# Fitting a minibinder to an NlpE domain

The starting design is a 65-residue minibinder that lays two helices against a bacterial NlpE N-terminal domain-containing protein.

Target sequence: MKLLITTLLLISNLTLFAQSKAFAGDYNRTLTEEGKHNIEYKLTLNQDGTFLFHSYSKIQEGTPPEVNKYGKGKWTSKDNVITFSSNKKEDFDDKYTLDFNNSKARFVTKNPKDKTDQVIKTKLTFLESGIFWMKKLDIFKA

Starting design: NNSEEKKEIFRQDLQERSMYFSIAMKDFIEKYKDDDDADDEDVIKDLKEILSIFSKEFIKLLKSQ

A model of the two together, with the target as the first chain:
């Protein structure tokens, strides 16, 4: 009984640690309407629990024609959901203006037990955000 | 003057919201254009959610005038 409980606790901790390392990395996406719009997203989840986000958009004949938006702060995870936060005193300045508070994304990847040839790209899918254009956004692990 | 600045802010906000909506619709169309197996109810739900998000943002912009 005690050995089984101890073994289950050790397996649970190793699983949580493996998931934490699986989440960290670079995620990106490019969305192009040729001759109209080009948007490039980059999100970096660092293993130390910090994140950086960059959106570059180019609008054909726009005014202004190019816009850069940045966000930063901290991330945590529970049950394959990444929760973002931005500290009002530390994570905002003239460059970093995006507010990631109330932003959550689901980590999606191929189930390791799935033996099919189905290709499932590892991604984050935004479920909630105070940034309206982040809602439902998929951003893929590099 | 203050009036011209407000017009320019409105125009930039409209340009931005319009771009994000156009991109979201393109992404939606690409997601389903070759998926004959997609459940119609899921496609309609996805579209309704996109339209709900963007209609609210356009209404907010109009009300700020």

Helix 1 runs from the target's Gly62–Pro64 loop across its strands, setting binder Met19, Tyr20 and Ile23 around target Ile39. Helix 2 covers the target's Phe132, Lys135 and Lys136.

All structures here are computed, and every verdict on binding comes from a prediction rather than a measurement. Each candidate is made from the best design so far, called the template, and compared with it.

## The loop and the polar edges

What does Q15M/D27G/D46S do?

Prediction: It scores far below the template. Binder Gln15 hydrogen-bonds to the target loop's backbone, while Asp27 and Asp46 form salt bridges with target Arg29 and Lys136. The changes remove an amide and two charges, and the candidate cannot be placed reliably, so no single loss can be blamed.

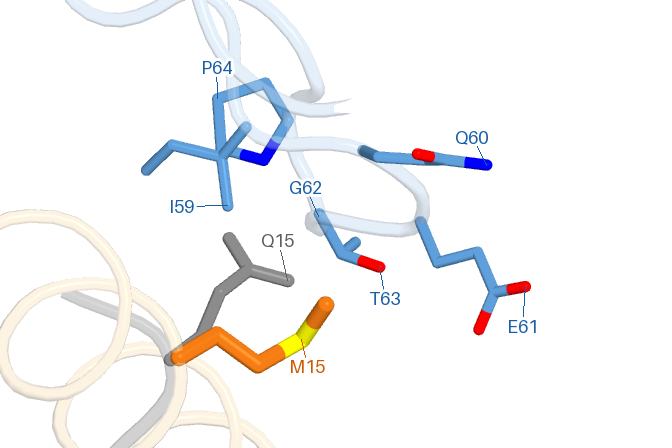
Q15M beside target Ile59, Thr63 and Pro64, with the old side chain gray, the new one orange and the target's residues blue. Here and below, any dashes link polar atoms that lie close in one sampled model; only those that persist from model to model count as bonds in the text.

How does Q12Y fare?

Prediction: Far below the template. Gln12, on helix 1, rests against target Pro64. A bulky ring may be hard to fit beside that loop, though there is no dependable model of this complex to check.

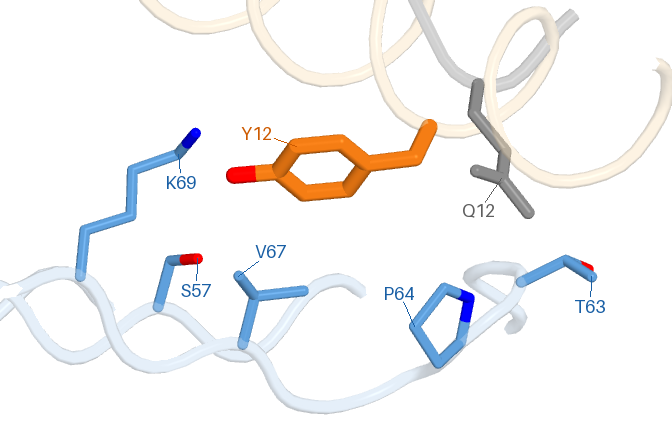
Q12Y near target Thr63, Pro64 and Lys69.

What about E57Y, on helix 2?

Prediction: This also scores far below the template. Binder Glu57 lies against target Phe132. Tyrosine could in principle pair with that ring, but the binder's placement becomes uncertain, leaving the drop unexplained.

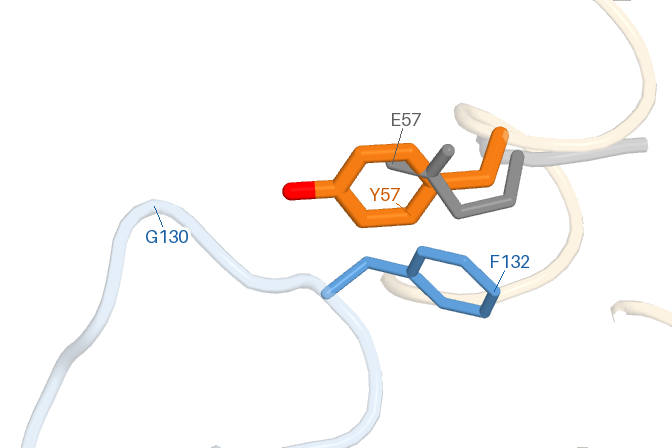
E57Y with target Gly130 and Phe132.

## Around the target's Lys136 and Arg29

Does E49D make a difference?

Prediction: It scores above the template and takes its place. On helix 2, Glu49 and Asp49 both touch target Lys136 and form a salt bridge with it. Aspartate is one carbon shorter and may hold that pairing with less flexibility, although the contacts themselves do not distinguish the two.

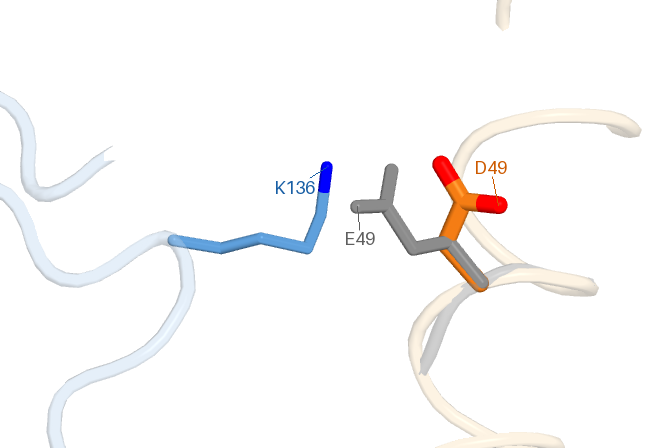
E49D beside target Lys136.

Where does D27Q land?

Prediction: About level with the template, so it is not kept. Binder Asp27 pairs with target Arg29 and touches Leu31. Glutamine turns the salt bridge into a hydrogen bond and also bonds to the backbone of target Lys136 and Asp138. Meanwhile binder Glu30 takes up the charge pairing with Arg29, and Ile23 leaves target Glu33. The gains and losses may cancel.

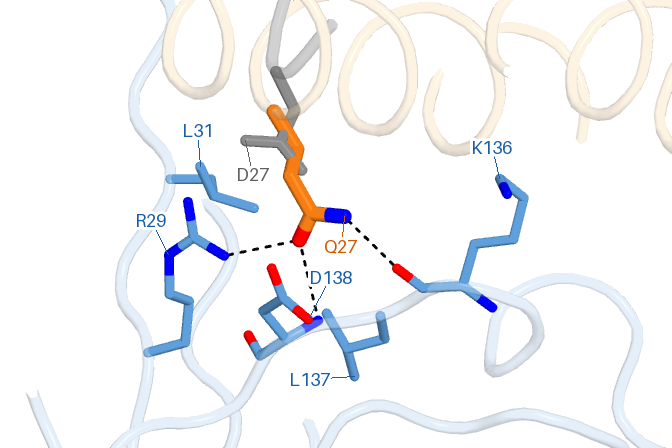
D27Q among target Arg29, Leu31, Lys136 and Asp138.

## Across the two helices

What comes of Q15F/D49E/I50V?

Prediction: The candidate falls far below the template. Phenylalanine cannot supply Gln15's side-chain hydrogen bond to the backbone of target Thr63. Position 49 reverts to the less favored acid, and valine shortens Ile50, which leans on target Lys136. No convincing complex emerges, and any of the three could contribute.

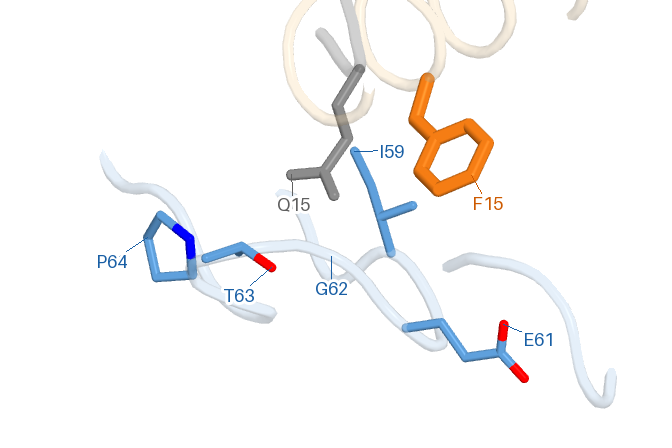
Q15F near target Ile59, Gly62 and Thr63.

How does Y20L compare?

Prediction: It scores far below the template. From helix 1, Tyr20 spans target Ile39, Phe132 and Trp133. Leucine keeps both aromatic neighbors but loses Ile39, and binder Ile23 slips off target His37. The larger ring seems necessary to link the strand surface to the aromatic patch.

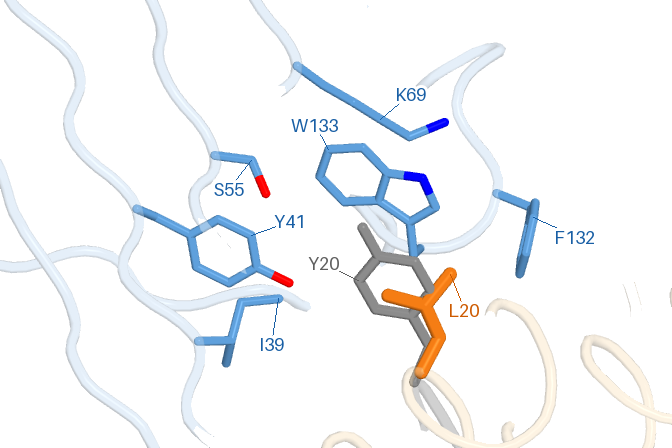
Y20L with target Ile39, Phe132 and Trp133.

What happens with I53A?

Prediction: The design drops far below the template. Ile53, on helix 2, sits against target Lys135, whereas alanine only grazes Phe132. New contacts from binder Asp46 to target Lys136 and from binder Phe54 to target Trp133 do not compensate, suggesting that nonpolar bulk matters here.

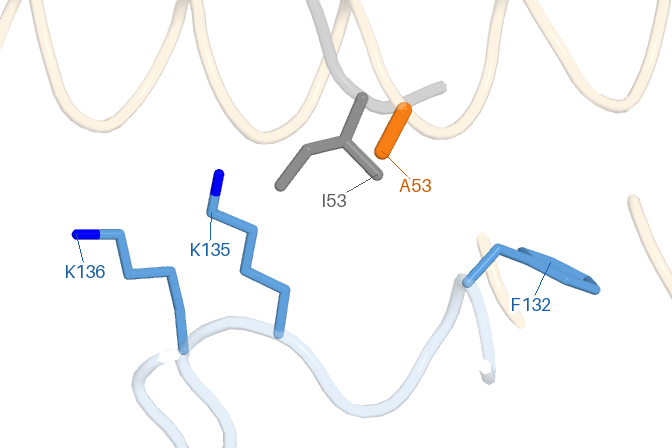
I53A near target Phe132, Lys135 and Lys136.

And S22T/D27E/I50V?

Prediction: Far below the template. Binder Ser22 hydrogen-bonds to target Glu33, while Asp27 and Ile50 meet target Arg29 and Lys136. Each change preserves chemical character but alters size, and together they leave the binder without a trustworthy position. Shape may matter, but the effects cannot be separated.

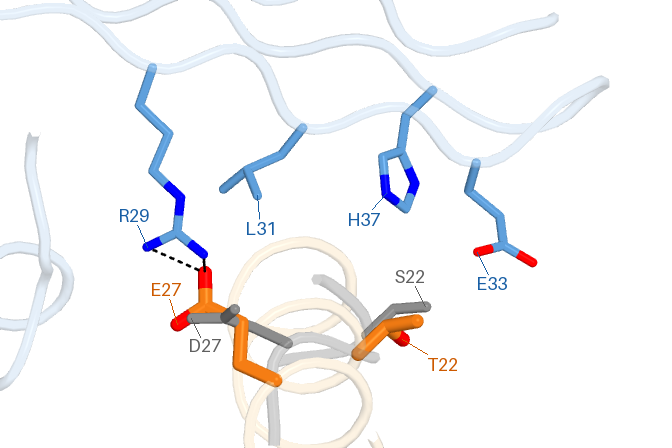
D27E and S22T with target Arg29, Leu31, Glu33 and His37.

## Helix 2 and the target's Phe132–Lys136 stretch

What is the effect of D49Q?

Prediction: It scores below the template. Glutamine hydrogen-bonds to target Lys136 but gives up Asp49's salt bridge and packing. Since aspartate also outscores glutamate, this position appears to favor both a negative charge and a short reach.

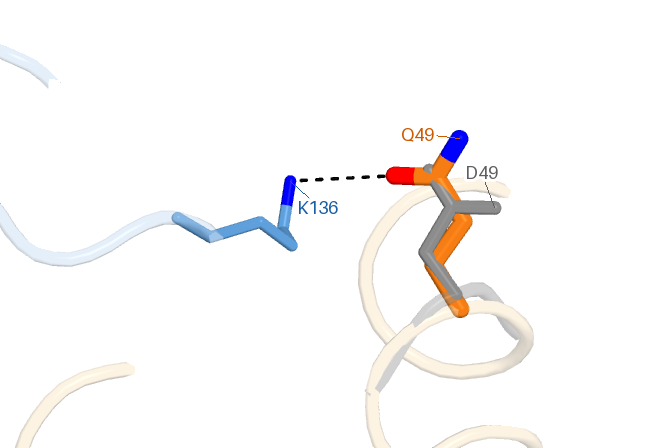
D49Q beside target Lys136.

How does F54Y turn out?

Prediction: It comes in above the template and is carried forward with E49D. Both rings rest on target Phe132. Tyrosine's hydroxyl may suit a partly exposed site, but no new contact accounts for the gain.

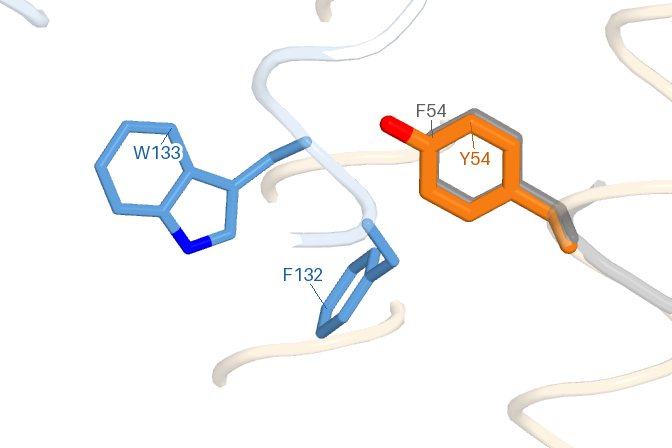
F54Y with target Phe132 and Trp133.

## Along helix 1

What does D27Q do with Tyr54 in place?

Prediction: It again scores about even, and the template stays. Gln27 reaches the same target backbone as before, binder Glu30 pairs with target Arg29, and binder Gln12 gains a hydrogen bond to target Thr63. Perhaps offsetting this, binder Met19, Ile23 and Lys26 lose touch with target Ile39, His37 and Glu33, respectively.

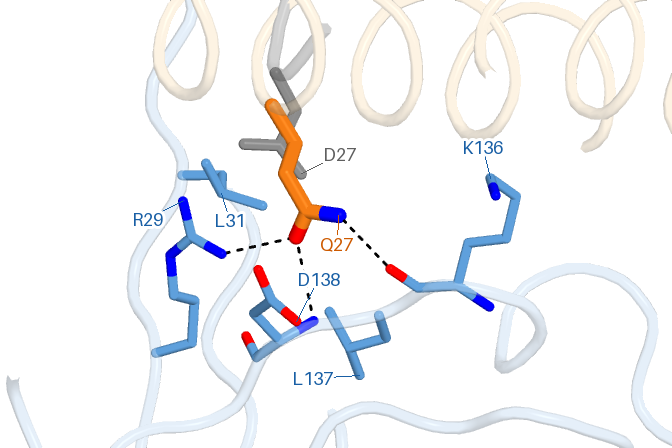
D27Q near target Arg29, Lys136, Leu137 and Asp138.

Where does R11F/Q15Y/Y54R stand?

Prediction: Far below the template. Binder Arg11 and Gln15 both hydrogen-bond to the backbone of target Thr63, and binder Tyr54 covers target Phe132. The candidate puts rings at the polar contacts and a charge at the aromatic one. Either mismatch could hurt, but the modelled arrangement is too uncertain to tell.

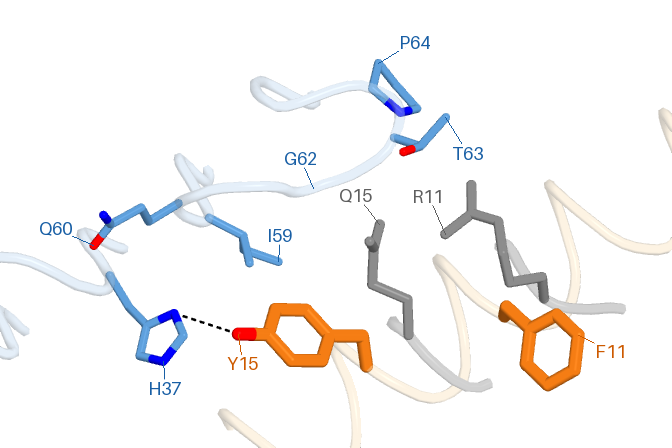
Q15Y and R11F around target Ile59, Thr63 and Pro64.

What about D27W?

Prediction: This scores far below the template. Tryptophan gives up Asp27's contacts with target Arg29 and Leu31 and finds no lasting partner. Binder Arg11 also loses its hydrogen bond to target Thr63, and helix 1 loses packing at target Thr32 and Glu33, although binder Ile53 gains target Phe132. The large ring may unsettle the helix's seating.

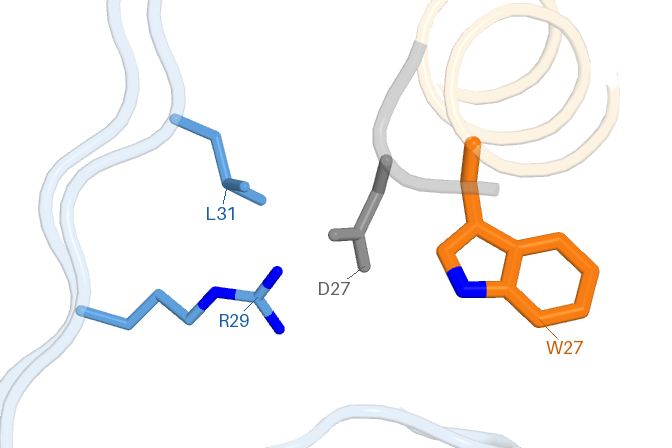
D27W beside target Arg29 and Leu31.

How does D13Q/I23A/D27Q fare?

Prediction: It scores above the template, and all three changes are kept. Binder position 13 has no stable target contact before or after. Ile23 touches target Leu31, Glu33, His37 and Ile39, while alanine retains only Leu31. Gln27 hydrogen-bonds to target Arg29 and the backbone of Lys136 and Asp138, and now lies against Leu137 and Asp138.

At the loop, binder Glu8 and Gln12 gain hydrogen bonds to target Thr63 as Arg11 loses its own. Binder Lys26 also leaves target Glu33. Because D27Q alone makes little difference, the gain seems to need at least one companion change. A smaller residue at 23 might let the helix settle differently, but neither I23A nor D13Q is tested alone.

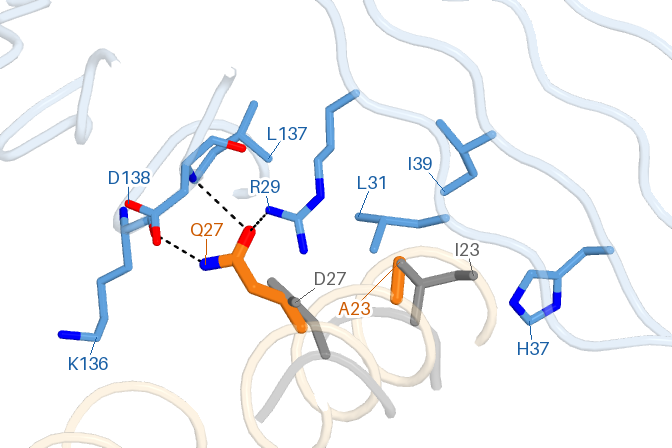
D27Q and I23A among target Arg29, Leu31, Ile39, Leu137 and Asp138.

Does S18N shift anything?

Prediction: It roughly ties with the template and is not adopted. Neither serine nor asparagine at this helix 1 position holds a contact with the target, which probably explains the indifference.

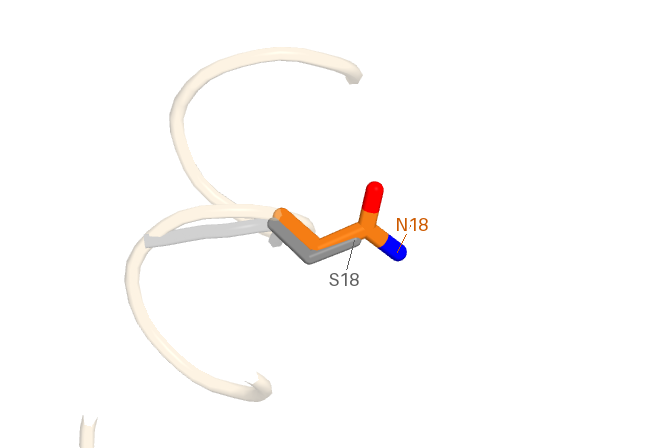
S18N on the binder, with no target residue near enough to draw.

## The aromatic patch

What follows from Y54L?

Prediction: The candidate scores far below the template. Leucine still touches target Phe132, as Tyr54 does, while binder Asp46 loses its packing against target Lys136. A flat ring may fit Phe132 better than a branched side chain, though the contacts alone hardly explain so large a fall.

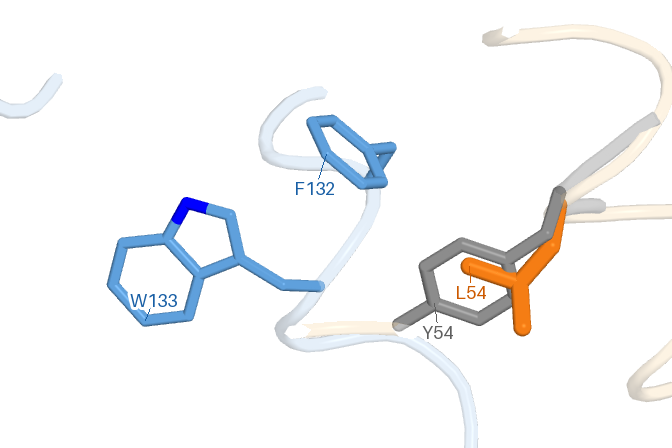
Y54L with target Phe132 and Trp133.

## The whole interface

The best design carries D13Q/I23A/D27Q/E49D/F54Y. It scores far above the starting design, and its interface is predicted with confidence.

Final sequence: NNSEEKKEIFRQQLQERSMYFSAAMKQFIEKYKDDDDADDEDVIKDLKDILSIYSKEFIKLLKSQ

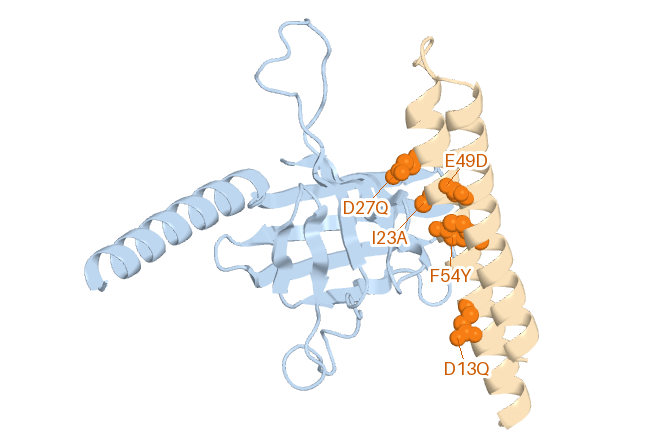
The final complex, with the target pale blue, the binder pale orange and side chains that differ from the start as orange spheres.

On helix 1, the predictions favor a nonpolar center with polar ends. Binder Met19 and the ring of Tyr20 cover target Ile39, with Tyr20 extending to Phe132 and Trp133. At one end, binder Glu8, Gln12 and Gln15 hydrogen-bond to target Thr63. At the other, binder Gln27 and Glu30 engage target Arg29, with glutamine coming out ahead only alongside Ala23 and Gln13.

On helix 2, they favor a short acid at 49 for target Lys136, isoleucine's bulk at 53 for target Lys135, and a ring at 54, preferably tyrosine, for target Phe132.

They argue against leucine at binder positions 20 or 54, alanine at 53, neutral glutamine at 49, tyrosine at 12 or 57, and tryptophan at 27. Keeping Gln15 also looks prudent, although its replacements score poorly in combinations that never isolate its role.